Client: The site mixes greasy and aromatic side chains with charged and polar ones, across helices, strands and loops. A binder has to cover the former without stranding the latter away from water or a partner. The target is a helix-turn-helix DNA binding domain protein from Caudoviricetes.

Its sequence is: MPNDTVFDRDMNVVACKPSHEIERRLEAGRVPETWAYVLVGETKQVITVSEYANREKFAAVLKVVEEVLDRQTERPVKGQARRLYAQRMTKRIIDLI

My starting nanobody is: EVQLVESGGGLVQAGGSLRLFCAASGFTFSFFGMAWLRQAPGKRREWVAYINNDGSTYYADSVRDRFTISRDNAKNTVSLQMNSLKPEDTAIYFCAALPGTSGYGIPDERYIPHWGQGTQVTVSS

Predicted complex (target, then binder):
Amino acid sequence: MPNDTVFDRDMNVVACKPSHEIERRLEAGRVPETWAYVLVGETKQVITVSEYANREKFAAVLKVVEEVLDRQTERPVKGQARRLYAQRMTKRIIDLI
Amino acid sequence: EVQLVESGGGLVQAGGSLRLFCAASGFTFSFFGMAWLRQAPGKRREWVAYINNDGSTYYADSVRDRFTISRDNAKNTVSLQMNSLKPEDTAIYFCAALPGTSGYGIPDERYIPHWGQGTQVTVSS
Repeated sequence: MPNDTVFDRDMNVVACKPSHEIERRLEAGRVPETWAYVLVGETKQVITVSEYANREKFAAVLKVVEEVLDRQTERPVKGQARRLYAQRMTKRIIDLI
Repeated sequence: EVQLVESGGGLVQAGGSLRLFCAASGFTFSFFGMAWLRQAPGKRREWVAYINNDGSTYYADSVRDRFTISRDNAKNTVSLQMNSLKPEDTAIYFCAALPGTSGYGIPDERYIPHWGQGTQVTVSS
């Protein structure tokens, strides 16, 4: 599995590690102040350290939100509107817990 | 050294069109999402349009169907085509580089590390 790459706020590389090593440090609560963004090696997307730390929780909650929408919606709205609604709802749930 | 340079602003009549450009350098452009934000006199800066590194686009409701964001990863540029302009669109427009969305959908300007100087768009009635 590819490493994840950590950047500072000036977009310089400051670490390159397997995801479990980065996640372990984040869970321990001792995140260096220089860590700002993470390039996720599997997806090739850059996200914030905060978003990286919450990605498993976000994915789990989003799955539940999407299942509820699928059961409750007569005819689902497609595309950007549906995706953004589900993502916004998931973020609000995570911010409350 | 990260640099973002906006251009293409100007004065235009209501109902007209304008195309803004942003030239980026000093970072791996294709890894980052790109956004246009704007600030009208006396107002807070607001997001306008976002394009993810995978080409997915997102728009503020006020500009949906009138504005189109696009990017050229080969030239390190992002552009904003603005049609059917209204006096309410008058603002300084800023180009920004930000993390790609991880499924949160909406760019959070608190995490924008680098801003351009802005380009003025003025729409007369």

Consultant: Every structure and binding effect here is a model prediction, not an experimental finding. Numbering runs sequentially along each chain and follows no antibody scheme. Each mutant is compared with the baseline, the best design so far, beginning with your starting nanobody.

Client: Is the effect of N52F, in the binder's CDR2, on affinity positive, negative or null?

Consultant: Null, as predicted, so it is not kept. The starting design has no reliably modelled position on the target, and the new phenylalanine finds no consistent partner. An aromatic ring presumably offers little without a surface to rest on.

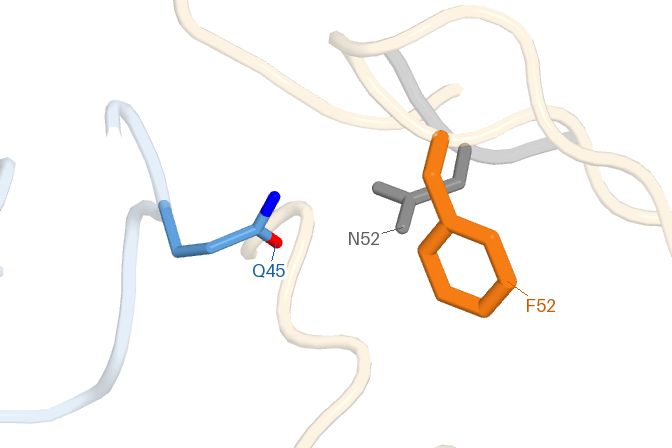
N52F is shown near target Q45, with the old side chain gray, the new one orange and target residues blue. These views use one predicted model apiece and draw its polar contacts as dashes; the discussion ignores those that don't recur across predictions.

Client: Summarise the binding consequence of T101N, in CDR3.

Consultant: Predicted binding is unaltered, and threonine stays. The mutation trades a hydroxyl for an amide, but neither version docks convincingly, so there are no contacts to compare.

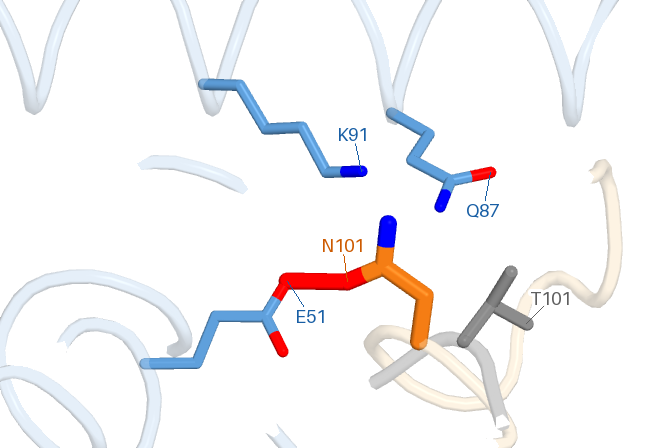
T101N is shown with target E51, Q87 and K91.

Client: How does Y104S, also in CDR3, fare against the baseline?

Consultant: About equally in the model, so tyrosine remains. The small serine lies against Q87 on a target helix, but that contact brings no overall advantage.

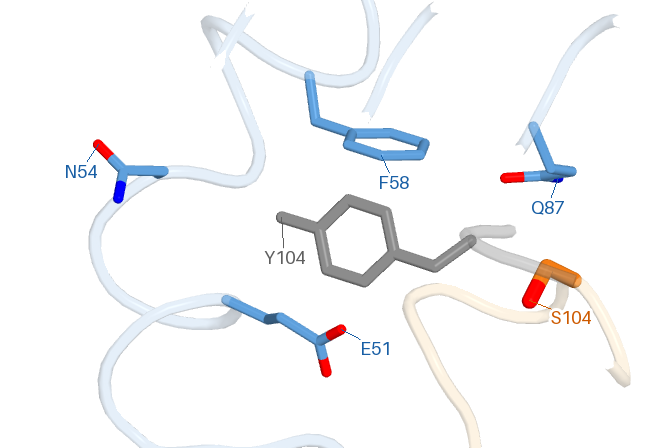
Y104S is shown with target E51, N54, F58 and Q87.

Client: Does P99Q, in CDR3, weaken or strengthen binding?

Consultant: It weakens predicted binding and is dropped. Neither design settles into a clear arrangement, so contacts cannot explain why a long, flexible amide does worse than proline.

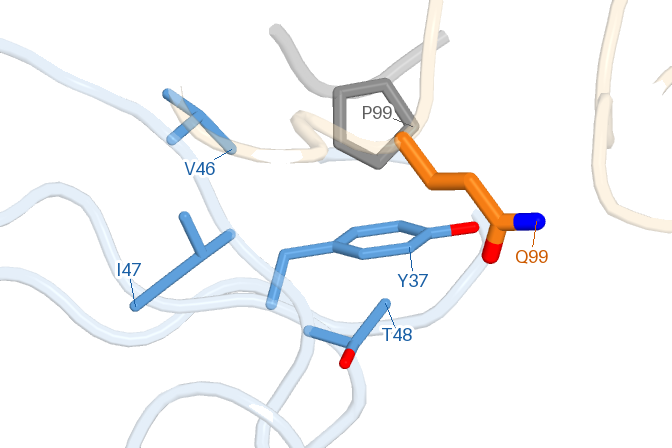
P99Q is shown with target Y37, V46, I47 and T48.

Client: I need a binder at least as good as the baseline. Does G100L, in CDR3, clear that bar?

Consultant: Yes, it is predicted to match the baseline, though it does not replace it. Leucine rests against target Q45, and its backbone hydrogen-bonds to that of target V46, in a strand. There seems to be room for a side chain, but little reward.

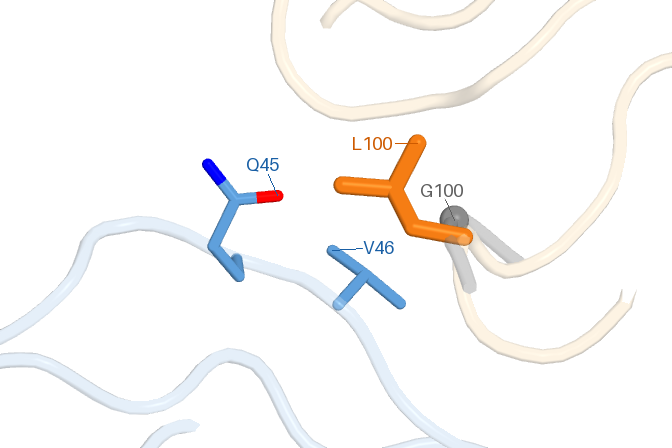
G100L is shown with target Q45 and V46.

Client: Is the effect of Y104F positive, negative or null?

Consultant: Null for computed affinity. Without its hydroxyl, the ring meets target E51 and F58. Neither this nor serine improves on tyrosine in the starting background, so tyrosine stays.

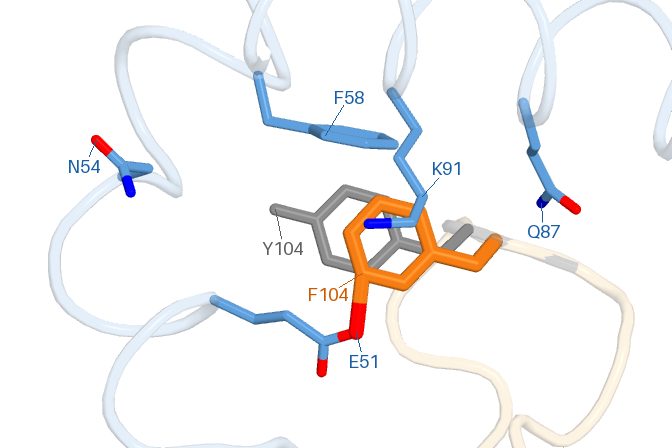
Y104F is shown with target E51, N54, F58, Q87 and K91.

Client: Sum up what N53E and T57Q do together in CDR2.

Consultant: They reduce predicted binding, and both are discarded. One adds a negative charge and the other lengthens a polar side chain. With no dependable placement before or after, the cause is unclear, and neither can be blamed alone.

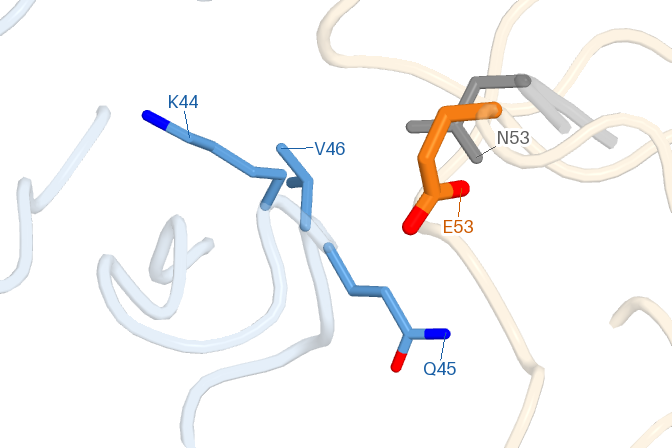
N53E is shown with target K44, Q45 and V46.

Client: How does the P99T mutant compare with the baseline?

Consultant: It fares about equally in the prediction, so proline is retained. Threonine nestles against Y37 and V46 on the target's strands. Given the loss with glutamine, this position may prefer a compact residue.

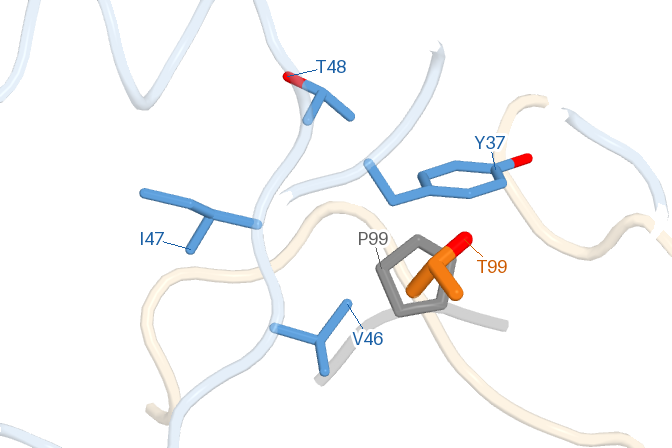
P99T is shown with target Y37, V46, I47 and T48.

Client: Do I106L and P113D, together in CDR3, weaken or strengthen binding?

Consultant: They strengthen predicted binding, and this mutant becomes the baseline. Where the starting design has no clear placement, binder D113 now forms a salt bridge with R9 on a target loop and a hydrogen bond to target Y37. Binder L106 only grazes target L84 and R88.

A carboxylate suits a spot offering both a positive arginine and a hydrogen-bonding tyrosine, and proline's side chain can make neither interaction. That makes D113 a plausible contributor, but no mutant separates the two mutations, so the credit belongs to the pair.

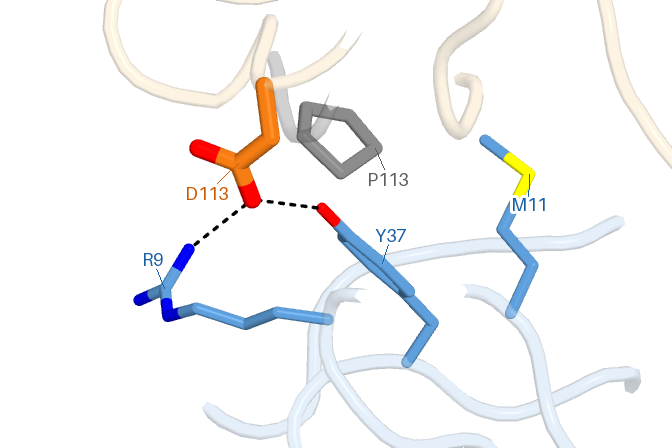
P113D is shown with target R9, M11 and Y37.

Client: Is F27L, in CDR1, at least as good as this new baseline?

Consultant: No, it is predicted to fall far short, and phenylalanine stays. Binder F27 lies against M11 on a target loop, whereas with leucine the nanobody loses its defined placement. Methionine's flexible, sulfur-bearing side chain often pairs well with an aromatic face. Leucine is hydrophobic too, so the ring's shape or reach probably matters.

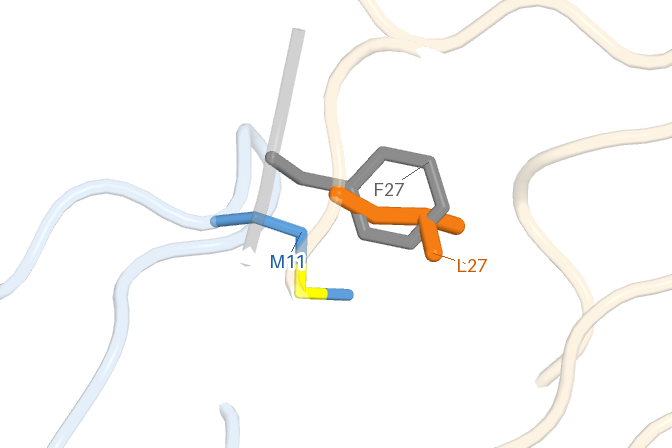
F27L is shown with target M11.

Client: Is Y111H, in CDR3, positive, negative or null for affinity?

Consultant: Null in the model, and it is not adopted. Binder Y111 touches target T48 and makes a backbone hydrogen bond to target Y37. Histidine keeps the T48 contact without that bond, suggesting that a smaller ring suffices and the bond is dispensable.

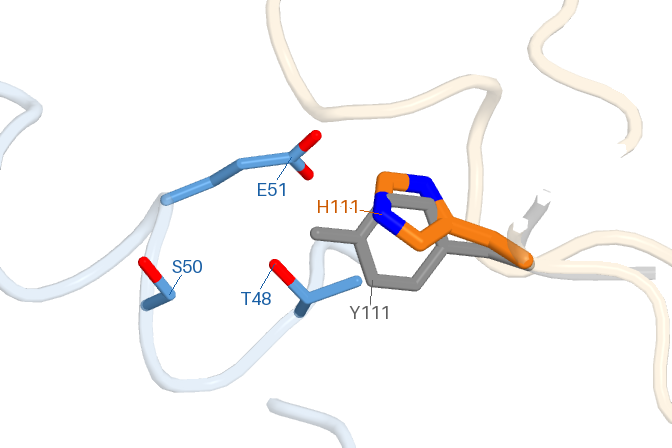
Y111H is shown with target T48, S50 and E51.

Client: What is the binding consequence of G100P?

Consultant: Reduced binding is predicted, so glycine remains. In the baseline, binder G100 pairs backbone to backbone with target V46, while the proline mutant has no trustworthy docked position. Proline lacks a backbone amide hydrogen and restricts the chain's shape, either of which could spoil that pairing. This fits the tolerance of leucine in the earlier background, where the bond is present.

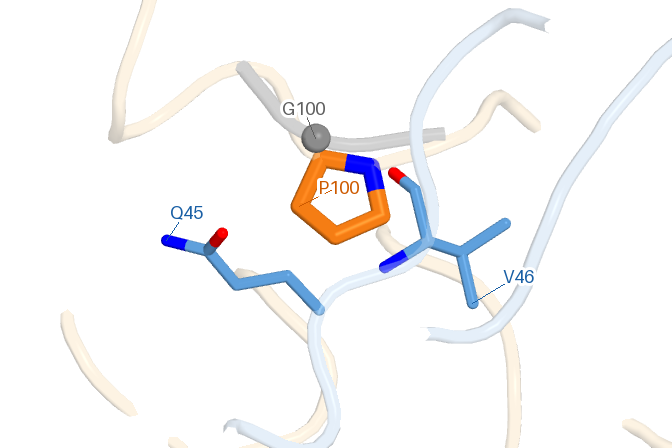
G100P is shown with target Q45 and V46.

Client: How does a mutant with Y58G in CDR2 and D108Y in CDR3 fare?

Consultant: Worse, by prediction, and neither mutation is carried forward. In the baseline, binder Y58 leans on the target's helical Q80 and L84, while binder D108 just brushes target K91. The mutant cannot be placed with confidence. Glycine removes a broad packing surface, and tyrosine removes a negative charge near a lysine, so either or both could be responsible.

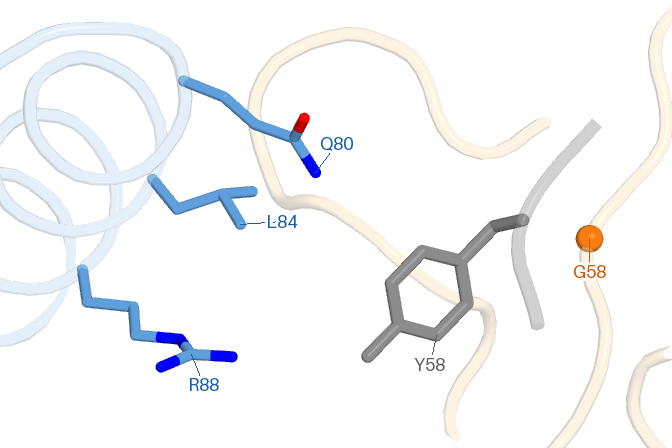
Y58G is shown with target Q80, L84 and R88.

Client: Does F31V, in CDR1, weaken or strengthen binding?

Consultant: It strengthens modelled binding and joins the baseline. Phenylalanine contacts target F7 and L39, whereas valine keeps L39 and exchanges F7 for V46. Elsewhere, binder F32 gains contact with target Y37, and binder A97 with target M11.

The smaller, branched side chain may let the binder sit closer to the target's strands while still covering hydrophobic surface. If so, part of the benefit comes from what the neighbouring residues can now reach.

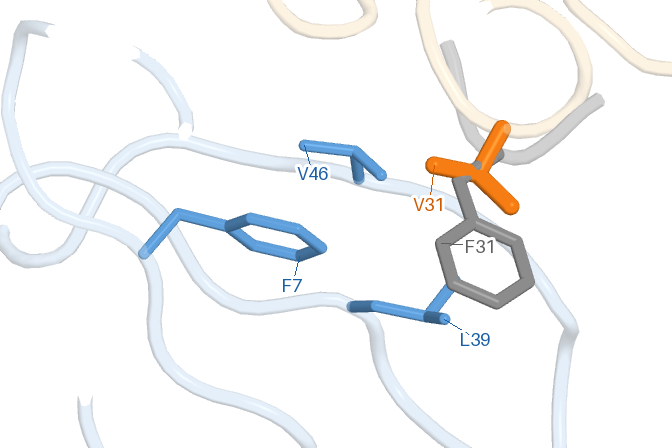
F31V is shown with target F7, L39 and V46.

Client: Does S102I, in CDR3, clear the bar set by that baseline?

Consultant: Yes, it is predicted to surpass it and becomes the baseline in turn. Serine offers a hydrogen bond to target E51. Isoleucine bonds to E51 through the backbone instead, while its side chain fits against target I47, E51, R55 and F58. Binder T101 also gains hydrogen bonds to target E51 and K91, although binder P99 loses contact with target I47 and T48.

The likely lesson is that charged residues can line a hydrophobic niche. The carbon stems of glutamate and arginine, beside isoleucine and phenylalanine, offer a surface that serine is too small and polar to exploit.

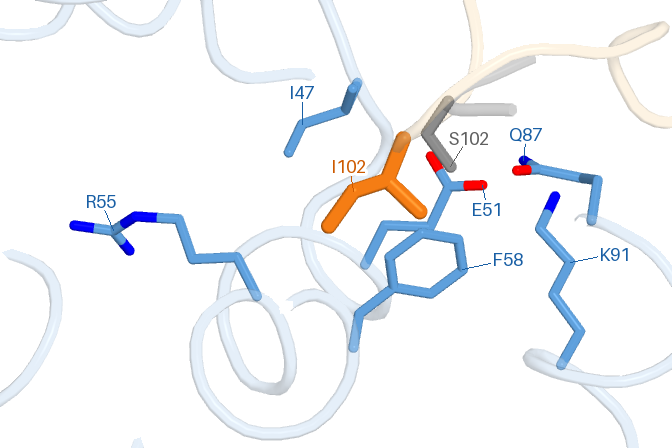
S102I is shown with target I47, E51, R55, F58, Q87 and K91.

Client: Is the effect of I112V, in CDR3, positive, negative or null?

Consultant: Null for predicted affinity, so isoleucine stays. Neither side chain touches the target consistently. Elsewhere, binder D108 gains a salt bridge with target K91, but binder R110 brings a like charge near that lysine, and binder T101 loses its hydrogen bond to target Q87. These shifts may cancel out.

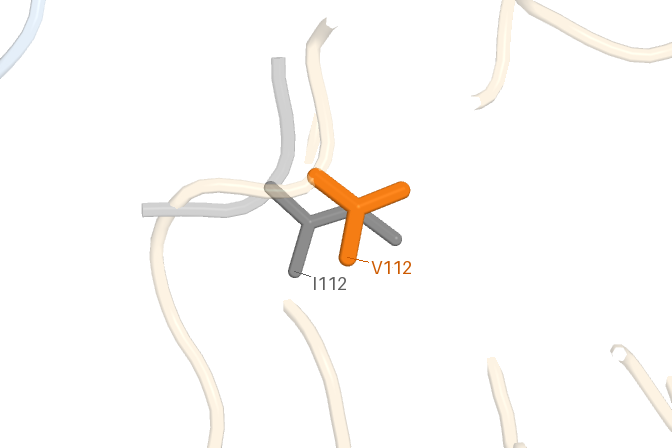
I112V is shown with no target residue close enough to be drawn.

Client: Which design comes out best overall?

Consultant: The one carrying F31V, S102I, I106L and P113D. It is predicted to bind far better than the starting nanobody, with moderate confidence in its modelled interface.

Its sequence is: EVQLVESGGGLVQAGGSLRLFCAASGFTFSVFGMAWLRQAPGKRREWVAYINNDGSTYYADSVRDRFTISRDNAKNTVSLQMNSLKPEDTAIYFCAALPGTIGYGLPDERYIDHWGQGTQVTVSS

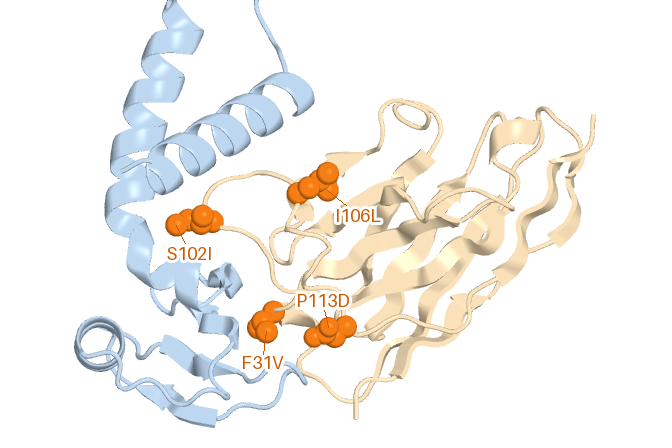
The whole final complex is shown with the target pale blue, the binder pale orange and the side chains that differ from the start as orange spheres.

Client: What does this target want from a binder?

Consultant: The predictions favor hydrophobic side chains sized to each patch. In the binder, that means aromatic F27 against target M11, compact V31 against target L39 and V46, and branched I102 among target I47, E51, R55 and F58. Other binder rings extend the interface: F32 covers target F7, M11, Y37 and V46, Y58 meets target Q80, R83 and L84, and Y104 meets target L62, E66 and R83.

On the polar side, they favor a backbone at binder position 100 that can pair with target V46. The preferred design also sets acidic D113 opposite target R9, though its benefit is seen only alongside L106. Binder T101 hydrogen-bonds to target E51, Q87 and K91, and binder N52 and N53 to target Q45, but the individual worth of those bonds is unknown.

The predictions argue against leucine at binder position 27, proline at 100 and, in the starting background, glutamine at 99. They also disfavor N53E with T57Q, and Y58G with D108Y. Extra bulk is no general remedy, since the favored side chain is smaller than the original at 31 and larger at 102.